Target, the dihydroxyacetone kinase transcriptional activator DhaS from Bacillota (possibly a single domain): MKHSDETKQILAISLKELMKNKPLEKISIRELTENANVNRQTFYYHFEDIYDLLKWTFQQETIQLLDVHENSLLWKEGLLELFKYLEANKDFCLCALQSLGRGHLKRFFYSDISTILGRVIKSLCEKLNSGEEHIAFLTHFYTLSLAGLVESWLLGEMDHTPEEIIEIIDMFIQDQIRGAEHRINGIG

Starting design, an 87-residue minibinder: SRFTPEEKERILANAKEAIRERDSAKFDSLFTPEERERMRRGDDDDDRARDVSAGFFLFPLWQFIAHFLLRFARFLLDLADEEEDDG

Co-folded model of the target and the binder:
């Protein structure tokens, strides 16, 4: 059991190492297995092709992201990490977004966000009285607006730095909290 | 408190489950059949593969967005509890 996962991880590490120096499409199975010091039969025992290996590699990264950082998170740090990824890969991300067209981009950012947050928003609405239903709407509104701001920033439509955008968003959230406290006297 | 720690963890676990359920389909949606076929053929020295697959860069973006959303959801749940303590 563990031996199979160890071999898969060795191949994934070899893939990541080669991708530092050349495009994924130019990496061959021969080159990958030579770099990992395994034979081609070992590769085919675990994976059908490089696509299958790549998918497995990314899925392991998703699992790690969900397990390691959830319990002690600051949302501002999370958003800054997202901006840092976009900055580090700006040319490729812009090319990818342009080639997918606006319809695909909207589905990529918005529909999944709405679905994932919907479970959280639904639970918030069930615990709040009817006077607090606007909190769920505002949360959804700000989350979708945030996704649009990141996209607009990436497309070069804004002059703000990531840090400035994050601080302005924090200010808006704090202002909304303060306004709600005045209306409800701190009982939400 | 409006939410017990157990309620918060269940809500976040449901959001995590949504991410896990969608991860495989999300990955597949970012690569065309032609891109996958090029990877399947294993042509070691083919210079025809000049295009960078959009999915290679967009899938990590999805991962960062999903991770940020969990952090933001946790922040909102914790904020609801802080209303009793903020004064």
């Amino acid at each position: 059991m563990k031996h199979s996962d160890e071999t898969k991880q060795i191949l994934a590490i070899s893939l990541k190492e080669l991708m530092k120096n050349k495009p994924l499409e130019k990496i061959s199975i021969r080159e990958l297995t030579e770099n990992a010091n395994v034979n081609r039969q070992t590769f085919y025992y675990h994976f059908e092709d490089i696509y299958d290996l790549l998918k497995w590699t990314f899925q392991q990264e998703t699992i790690q992201l969900l397990d390691v950082h959830e319990n002690s998170l600051l949302w501002k740090e999370g958003l800054l990490e997202l901006f840092k990824y976009l900055e580090a890969n700006k040319d490729f991300c812009l090319c990818a977004l342009q080639s997918l067209g606006r319809g695909h981009l909207k589905r990529f950012f918005y529909s999944d966000i709405s679905t994932i947050l919907g479970r959280v928003i639904k639970s918030l609405c069930e615990k709040l009285n009817s006077g607090e239903e606007h909190i769920a709407f505002l949360t959804h509104f700000y989350t979708l607006s945030l996704a649009g701001l990141v996209e607009s920033w990436l497309l070069g439509e804004m002059d703000h730095t990531p840090e400035e955008i994050i601080e302005i968003i924090d200010m808006f959230i704090q202002d909304q909290i303060r306004g709600a406290e005045h209306r409800i006297n701190g009982i939400g | 408190s409006r939410f017990t720690p157990e309620e918060k963890e269940r809500i976040l676990a449901n959001a995590k489950e949504a991410i896990r359920e969608r991860d495989s389909a999300k990955f597949d949606s970012l690569f065309t059949p032609e891109e996958r076929e090029r990877m399947r053929r294993g042509d070691d020295d083919d210079d025809r593969a000049r295009d960078v697959s959009a999915g290679f860069f967009l899938f990590p973006l999805w991962q960062f967005i999903a991770h940020f959303l969990l952090r933001f959801a946790r922040f909102l749940l914790d904020l609801a509890d802080e209303e009793e303590d903020d004064g």

The site was mostly helical. The binder's third helix ran along a largely hydrophobic target surface including Phe58, Trp75, Leu82, Tyr85, Phe109 and Ile173, while its first helix met target Tyr51, Lys55, Asp112 and Lys127. All structures and binding effects here were predicted by computation, not measured. Each mutant was built on, and compared with, the best design so far, called the baseline.

## Mutant 1

F31Y+D51Y+F72Y ranked far worse than the starting design. Binder Phe31 had packed on target Tyr51, and binder Phe72 on target Trp75 and Ile173, while binder Asp51 had only grazed the target. Burying a new hydroxyl at position 72 may have been costly, but the mutant could not be placed reliably, so its contacts were unknown.

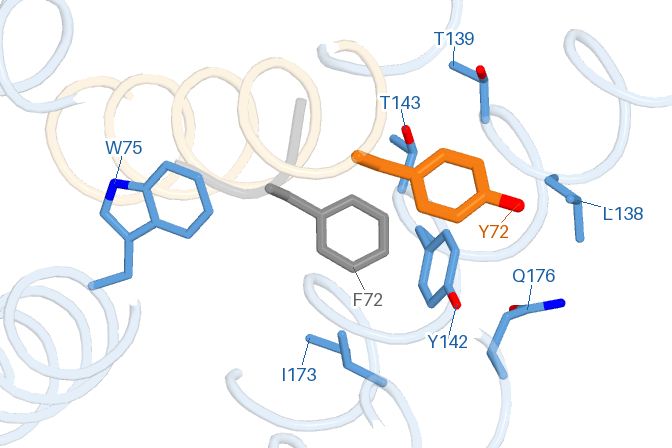
F72Y near target Trp75, Tyr142 and Ile173, with the old side chain gray, the new one orange and target residues blue. The close-ups each come from a single predicted structure, whose polar contacts are dashed; only those that persist from model to model count as bonds in the text.

## Mutant 2

A15V+F59M+L79T was predicted to stabilize the complex and became the baseline. Binder Thr79 kept the leucine's contact with target Ile177 and added Gln174, a polar neighbor that may suit threonine. Binder Met59 lay against target Phe58, as the phenylalanine had, and binder Asp23, Trp62 and Gln63 now joined it there. Binder position 15 remained marginal. No single swap could be credited.

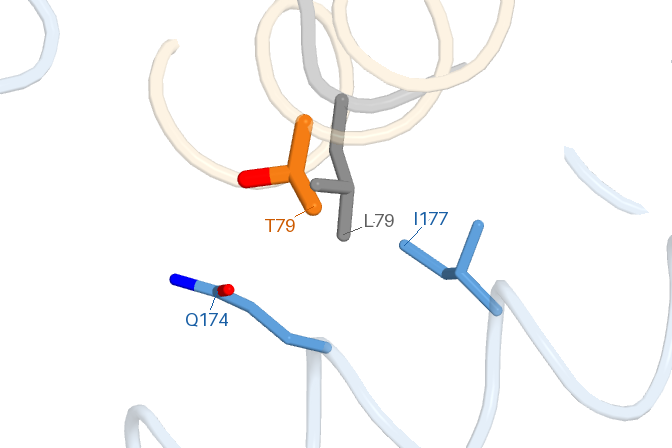
L79T beside target Gln174 and Ile177.

## Mutant 3

F27Y+D28N+D51A ranked far below the baseline. Binder Phe27 had nestled among target Tyr51, Leu54, Lys55 and Phe58. The tyrosine hydrogen-bonded to the Tyr51 backbone but packed only on Lys55. Neutral binder Asn28 lost the aspartate's salt bridge to target Lys55 and hydrogen bond to Tyr51. Binder position 51 had no steady contact either way, so the other swaps were likelier causes.

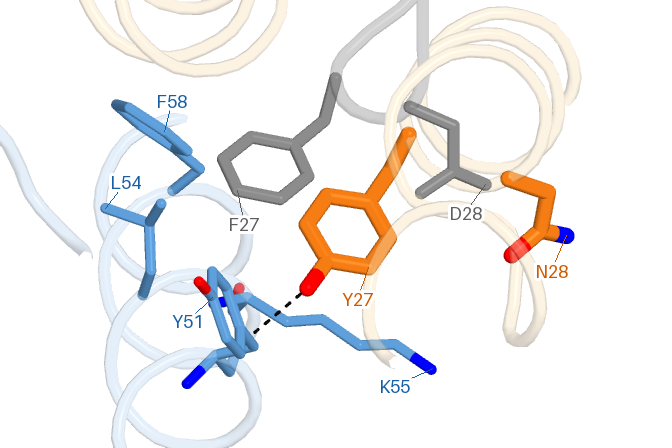
F27Y and D28N with target Tyr51, Leu54, Lys55 and Phe58.

## Mutant 4

D28L+L61F+L70M was predicted to destabilize the complex greatly. Binder Leu28 rested on target Tyr51 but could form neither the hydrogen bond nor the salt bridge. Binder Phe61 kept target Leu86 and Phe109 while trading Tyr85 for Leu82 and Leu105, and binder position 70 stayed on target Leu66. Losing the charge pair was a plausible cause, although the bulkier ring may have contributed.

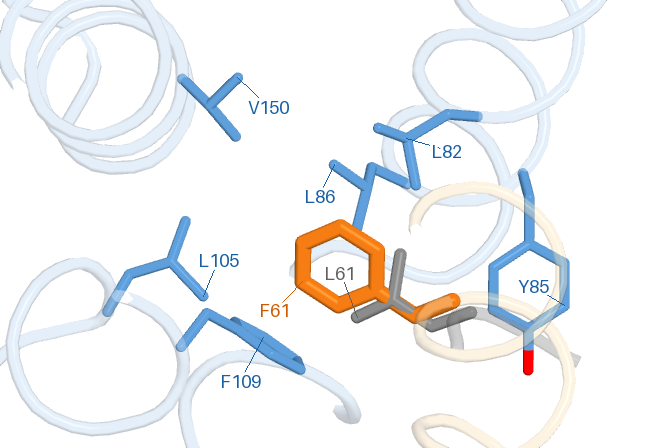
L61F among target Leu82, Tyr85, Leu86, Leu105 and Phe109.

## Mutant 5

With D51P+M59F+R71F, the design ranked worse. Binder Arg71 had lain along target Leu74, Trp75 and Gly78, forming a salt bridge with Glu70 and a hydrogen bond to the Leu74 backbone. Phenylalanine retained only the Trp75 contact, suggesting that this spot favored a long side chain with a charged tip. Binder position 59 still met target Phe58, and binder Pro51 merely brushed target Glu25.

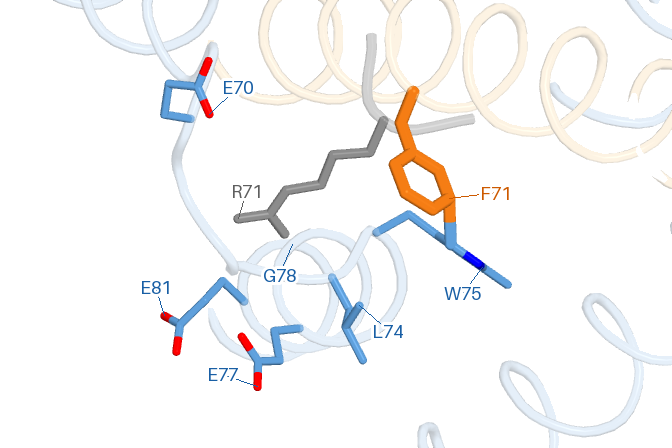
R71F near target Glu70, Leu74, Trp75, Gly78 and Glu81.

## Mutant 6

A large destabilization was predicted for R50E+D51G+F75V. Binder Phe75 had packed against target Trp75 and Ile173, whereas valine, probably too short, made no steady contact. The loop swaps changed little directly, though R50E replaced a positive charge near target Glu25 with a negative one, and glycine may have loosened the loop.

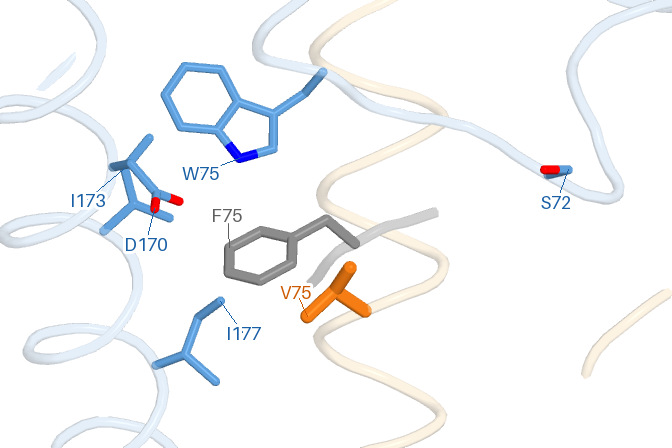
F75V with target Trp75, Asp170, Ile173 and Ile177.

## Mutant 7

N14S+Q63I+E83A ranked better and was carried forward. Binder Ser14 kept the backbone hydrogen bond to target Arg119 and added one from its side chain. Binder Ile63 gave up the glutamine's hydrogen bond to target Glu61 but packed on Thr62 as well as Phe58. Binder Ala83 lost a salt bridge to target Arg178 while removing a like charge beside Glu181. Any of these changes could have helped.

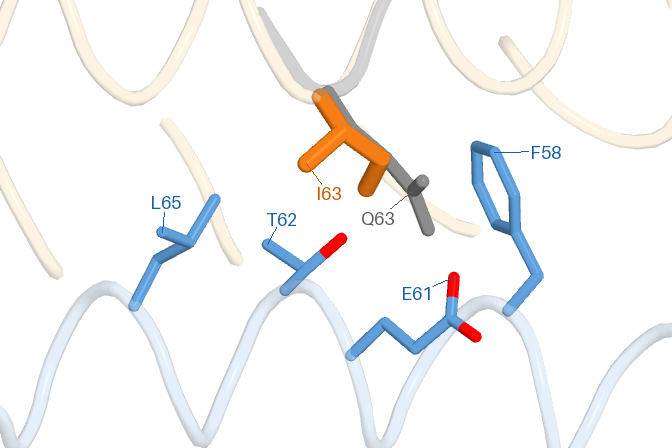
Q63I beside target Phe58, Glu61, Thr62 and Leu65.

## Mutant 8

E7Q+I11Y+D46G ranked much worse than the new baseline. Without its charge, binder position 7 lost the salt bridge to target Lys127. Binder Ile11 had covered target Val120 and Ser123, but tyrosine met only Ser123, perhaps fitting poorly between the helices. Binder Gly46 came only fleetingly near target Lys26, where the aspartate had held no steady contact.

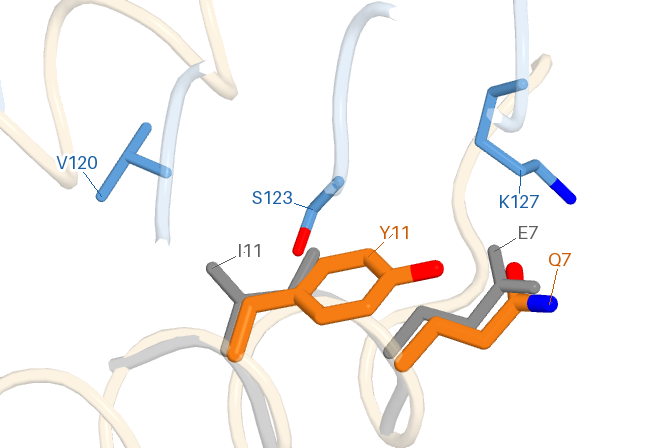
I11Y and E7Q with target Val120, Ser123 and Lys127.

## Mutant 9

F3N+D28N+D44S was predicted to make the complex far less stable. Binder Phe3 had packed on target Leu124 and Lys127, a contact that the small, polar asparagine largely gave up. D28N again removed the bonds to target Tyr51 and Lys55, and D44S removed a salt bridge to target Arg40. Each loss could have mattered.

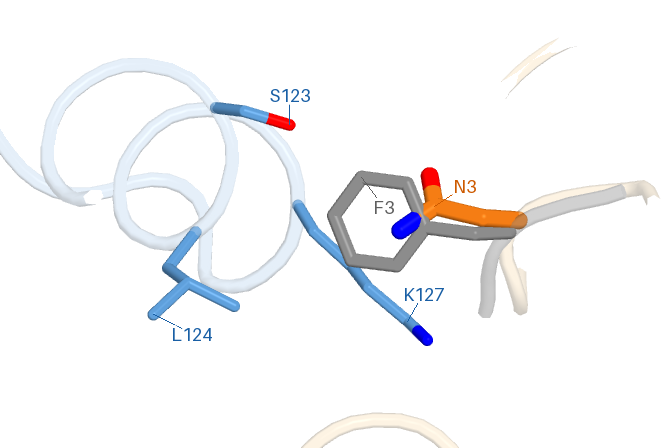
F3N near target Ser123, Leu124 and Lys127.

## Mutant 10

The mutant K26E+D43E+D44E ranked far worse. Binder Lys26 had packed on target Phe108 and Phe109, hydrogen-bonded to the Phe108 backbone and paired with Asp112. Glutamate lost both polar links and set a negative charge beside Asp112, a likely source of repulsion. Binder Glu44 lost the bridge to target Arg40 despite keeping its charge, and binder position 43 remained peripheral.

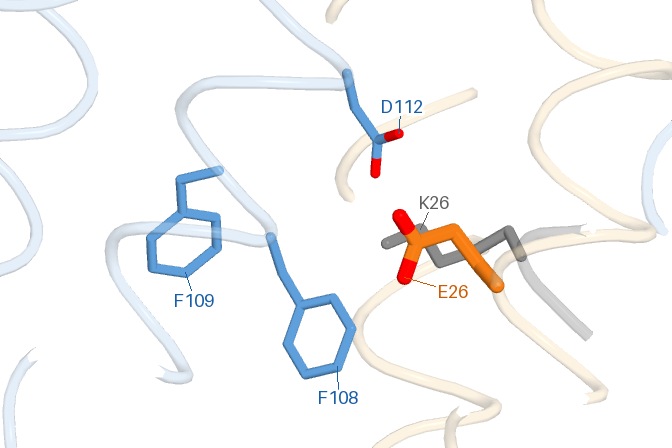
K26E with target Phe108, Phe109 and Asp112.

## Mutant 11

I11Y+A54S+F64H was predicted to destabilize the complex. Binder Tyr11 again missed target Val120. Binder Ser54 still touched target Ala96, and binder His64 kept the phenylalanine's neighbors, target Glu81, Leu82 and Tyr85. These unchanged contacts explained little, though both swaps put more polar groups against partly nonpolar surface.

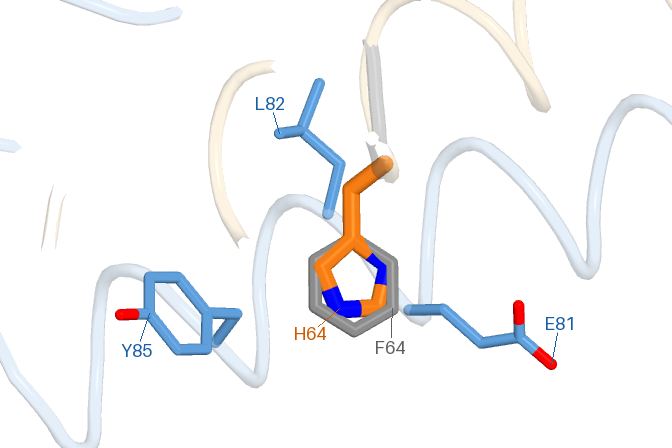
F64H against target Glu81, Leu82 and Tyr85.

## Mutant 12

M59V+H67T+A80Y ranked better, replacing the baseline. Binder Ala80 had scarcely reached the target, whereas tyrosine spread over target Leu124, Lys127, Leu128 and Ile177. Binder Val59 kept target Phe58 but lost Leu54, and binder Thr67 only skimmed target Leu65, on which histidine had packed. The added aromatic packing was the likeliest benefit, although it was not tested alone.

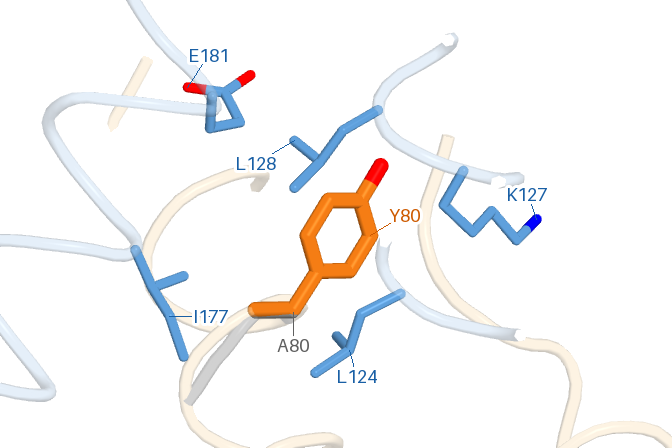
A80Y among target Leu124, Lys127, Leu128, Ile177 and Glu181.

## Mutant 13

For M39Y+F64R+G87N, a less stable complex was predicted. Binder Tyr39 kept the methionine's contact with target Leu24 but exchanged Tyr51 for Glu25. Binder Arg64 held target Tyr85 while losing Glu81 and Leu82; like the histidine result, this was consistent with a preference for a nonpolar ring. Binder Asn87 gained a hydrogen bond to target Glu181, apparently too little to compensate.

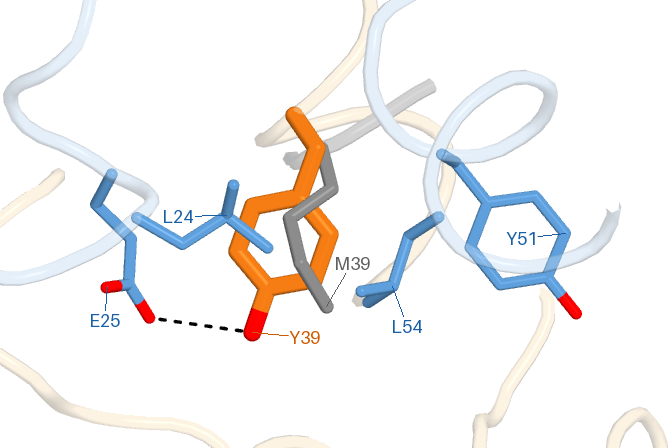
M39Y with target Leu24, Glu25, Tyr51 and Leu54.

## Mutant 14

F27L+W62L+A83L ranked far below the baseline. Binder Leu27 kept target Lys55 and Phe58 but no longer reached Tyr51 or Leu54. Binder Trp62 had spanned target Phe58, Phe109 and Asp112, whereas leucine met Phe58 and Phe108. Binder position 83 shifted from target Arg178 to Glu181. Hydrophobicity alone seemed unable to replace the broad rings.

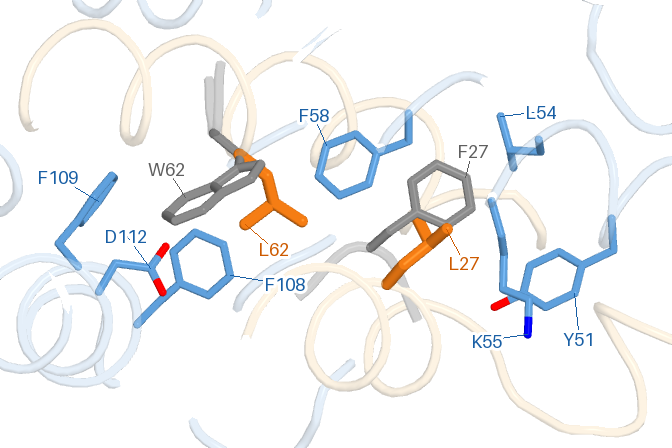
F27L and W62L with target Tyr51, Leu54, Lys55, Phe58, Phe108, Phe109 and Asp112.

## Mutant 15

S29V+T32Y+W62K was predicted to destabilize the complex strongly. Binder Lys62 formed a salt bridge with target Asp112 and packed on Phe108 and Phe109, but lost Phe58. Binder Val29 lost the serine's contact with target Phe108, and binder position 32 stayed marginal. Here too, a narrower side chain may have filled the tryptophan's space poorly.

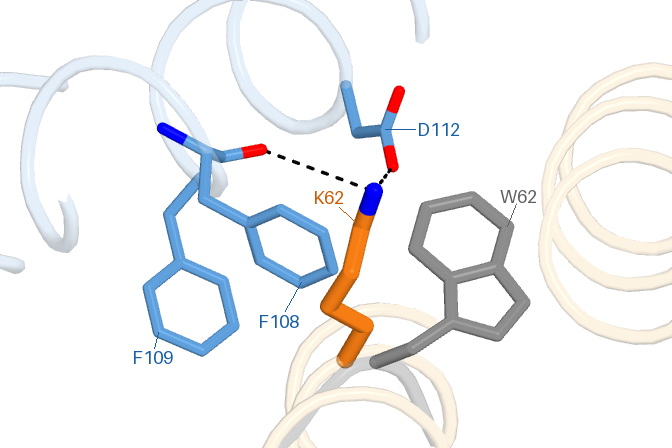
W62K near target Phe108, Phe109 and Asp112, with the old binder overlaid on the new pose.

## Final design and target preferences

Mutant 12 was the best overall, ranking far better than the start with a confidently predicted interface. It carried N14S+A15V+F59V+Q63I+H67T+L79T+A80Y+E83A.

Final sequence: SRFTPEEKERILASVKEAIRERDSAKFDSLFTPEERERMRRGDDDDDRARDVSAGFFLVPLWIFIATFLLRFARFLLDTYDEAEDDG

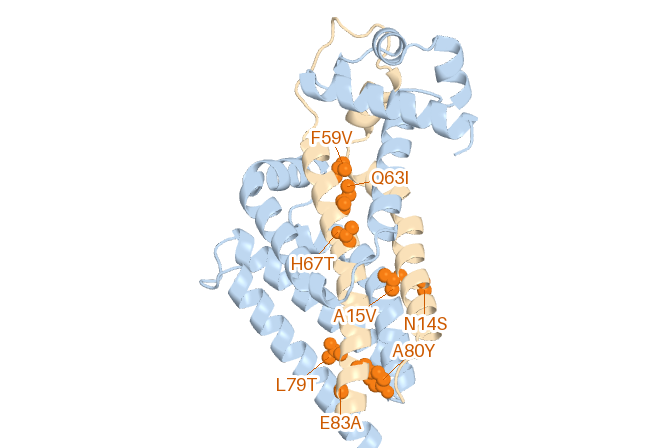
The final complex, with the target pale blue, the binder pale orange and side chains that differ from the start as orange spheres.

Because swaps came in groups, preferences at single positions were inferences. The predictions favored large aromatic side chains at the binder's main packing positions: Phe27 by target Tyr51 and Leu54, Trp62 between target Phe58 and Phe109, Phe64 on target Leu82 and Tyr85, Phe72 and Phe75 on target Trp75 and Ile173, and Phe3 and Tyr80 around target Leu124. Aliphatic residues appeared to suit binder positions 11, 59, 61 and 63.

They also favored complementary charges, pairing binder Glu7, Lys26, Asp28 and Arg71 with target Lys127, Asp112, Lys55 and Glu81, respectively. The changes to avoid, by these predictions, were shrinking the aromatic anchors or making them more polar, placing tyrosine at binder position 11, and neutralizing or reversing those paired charges.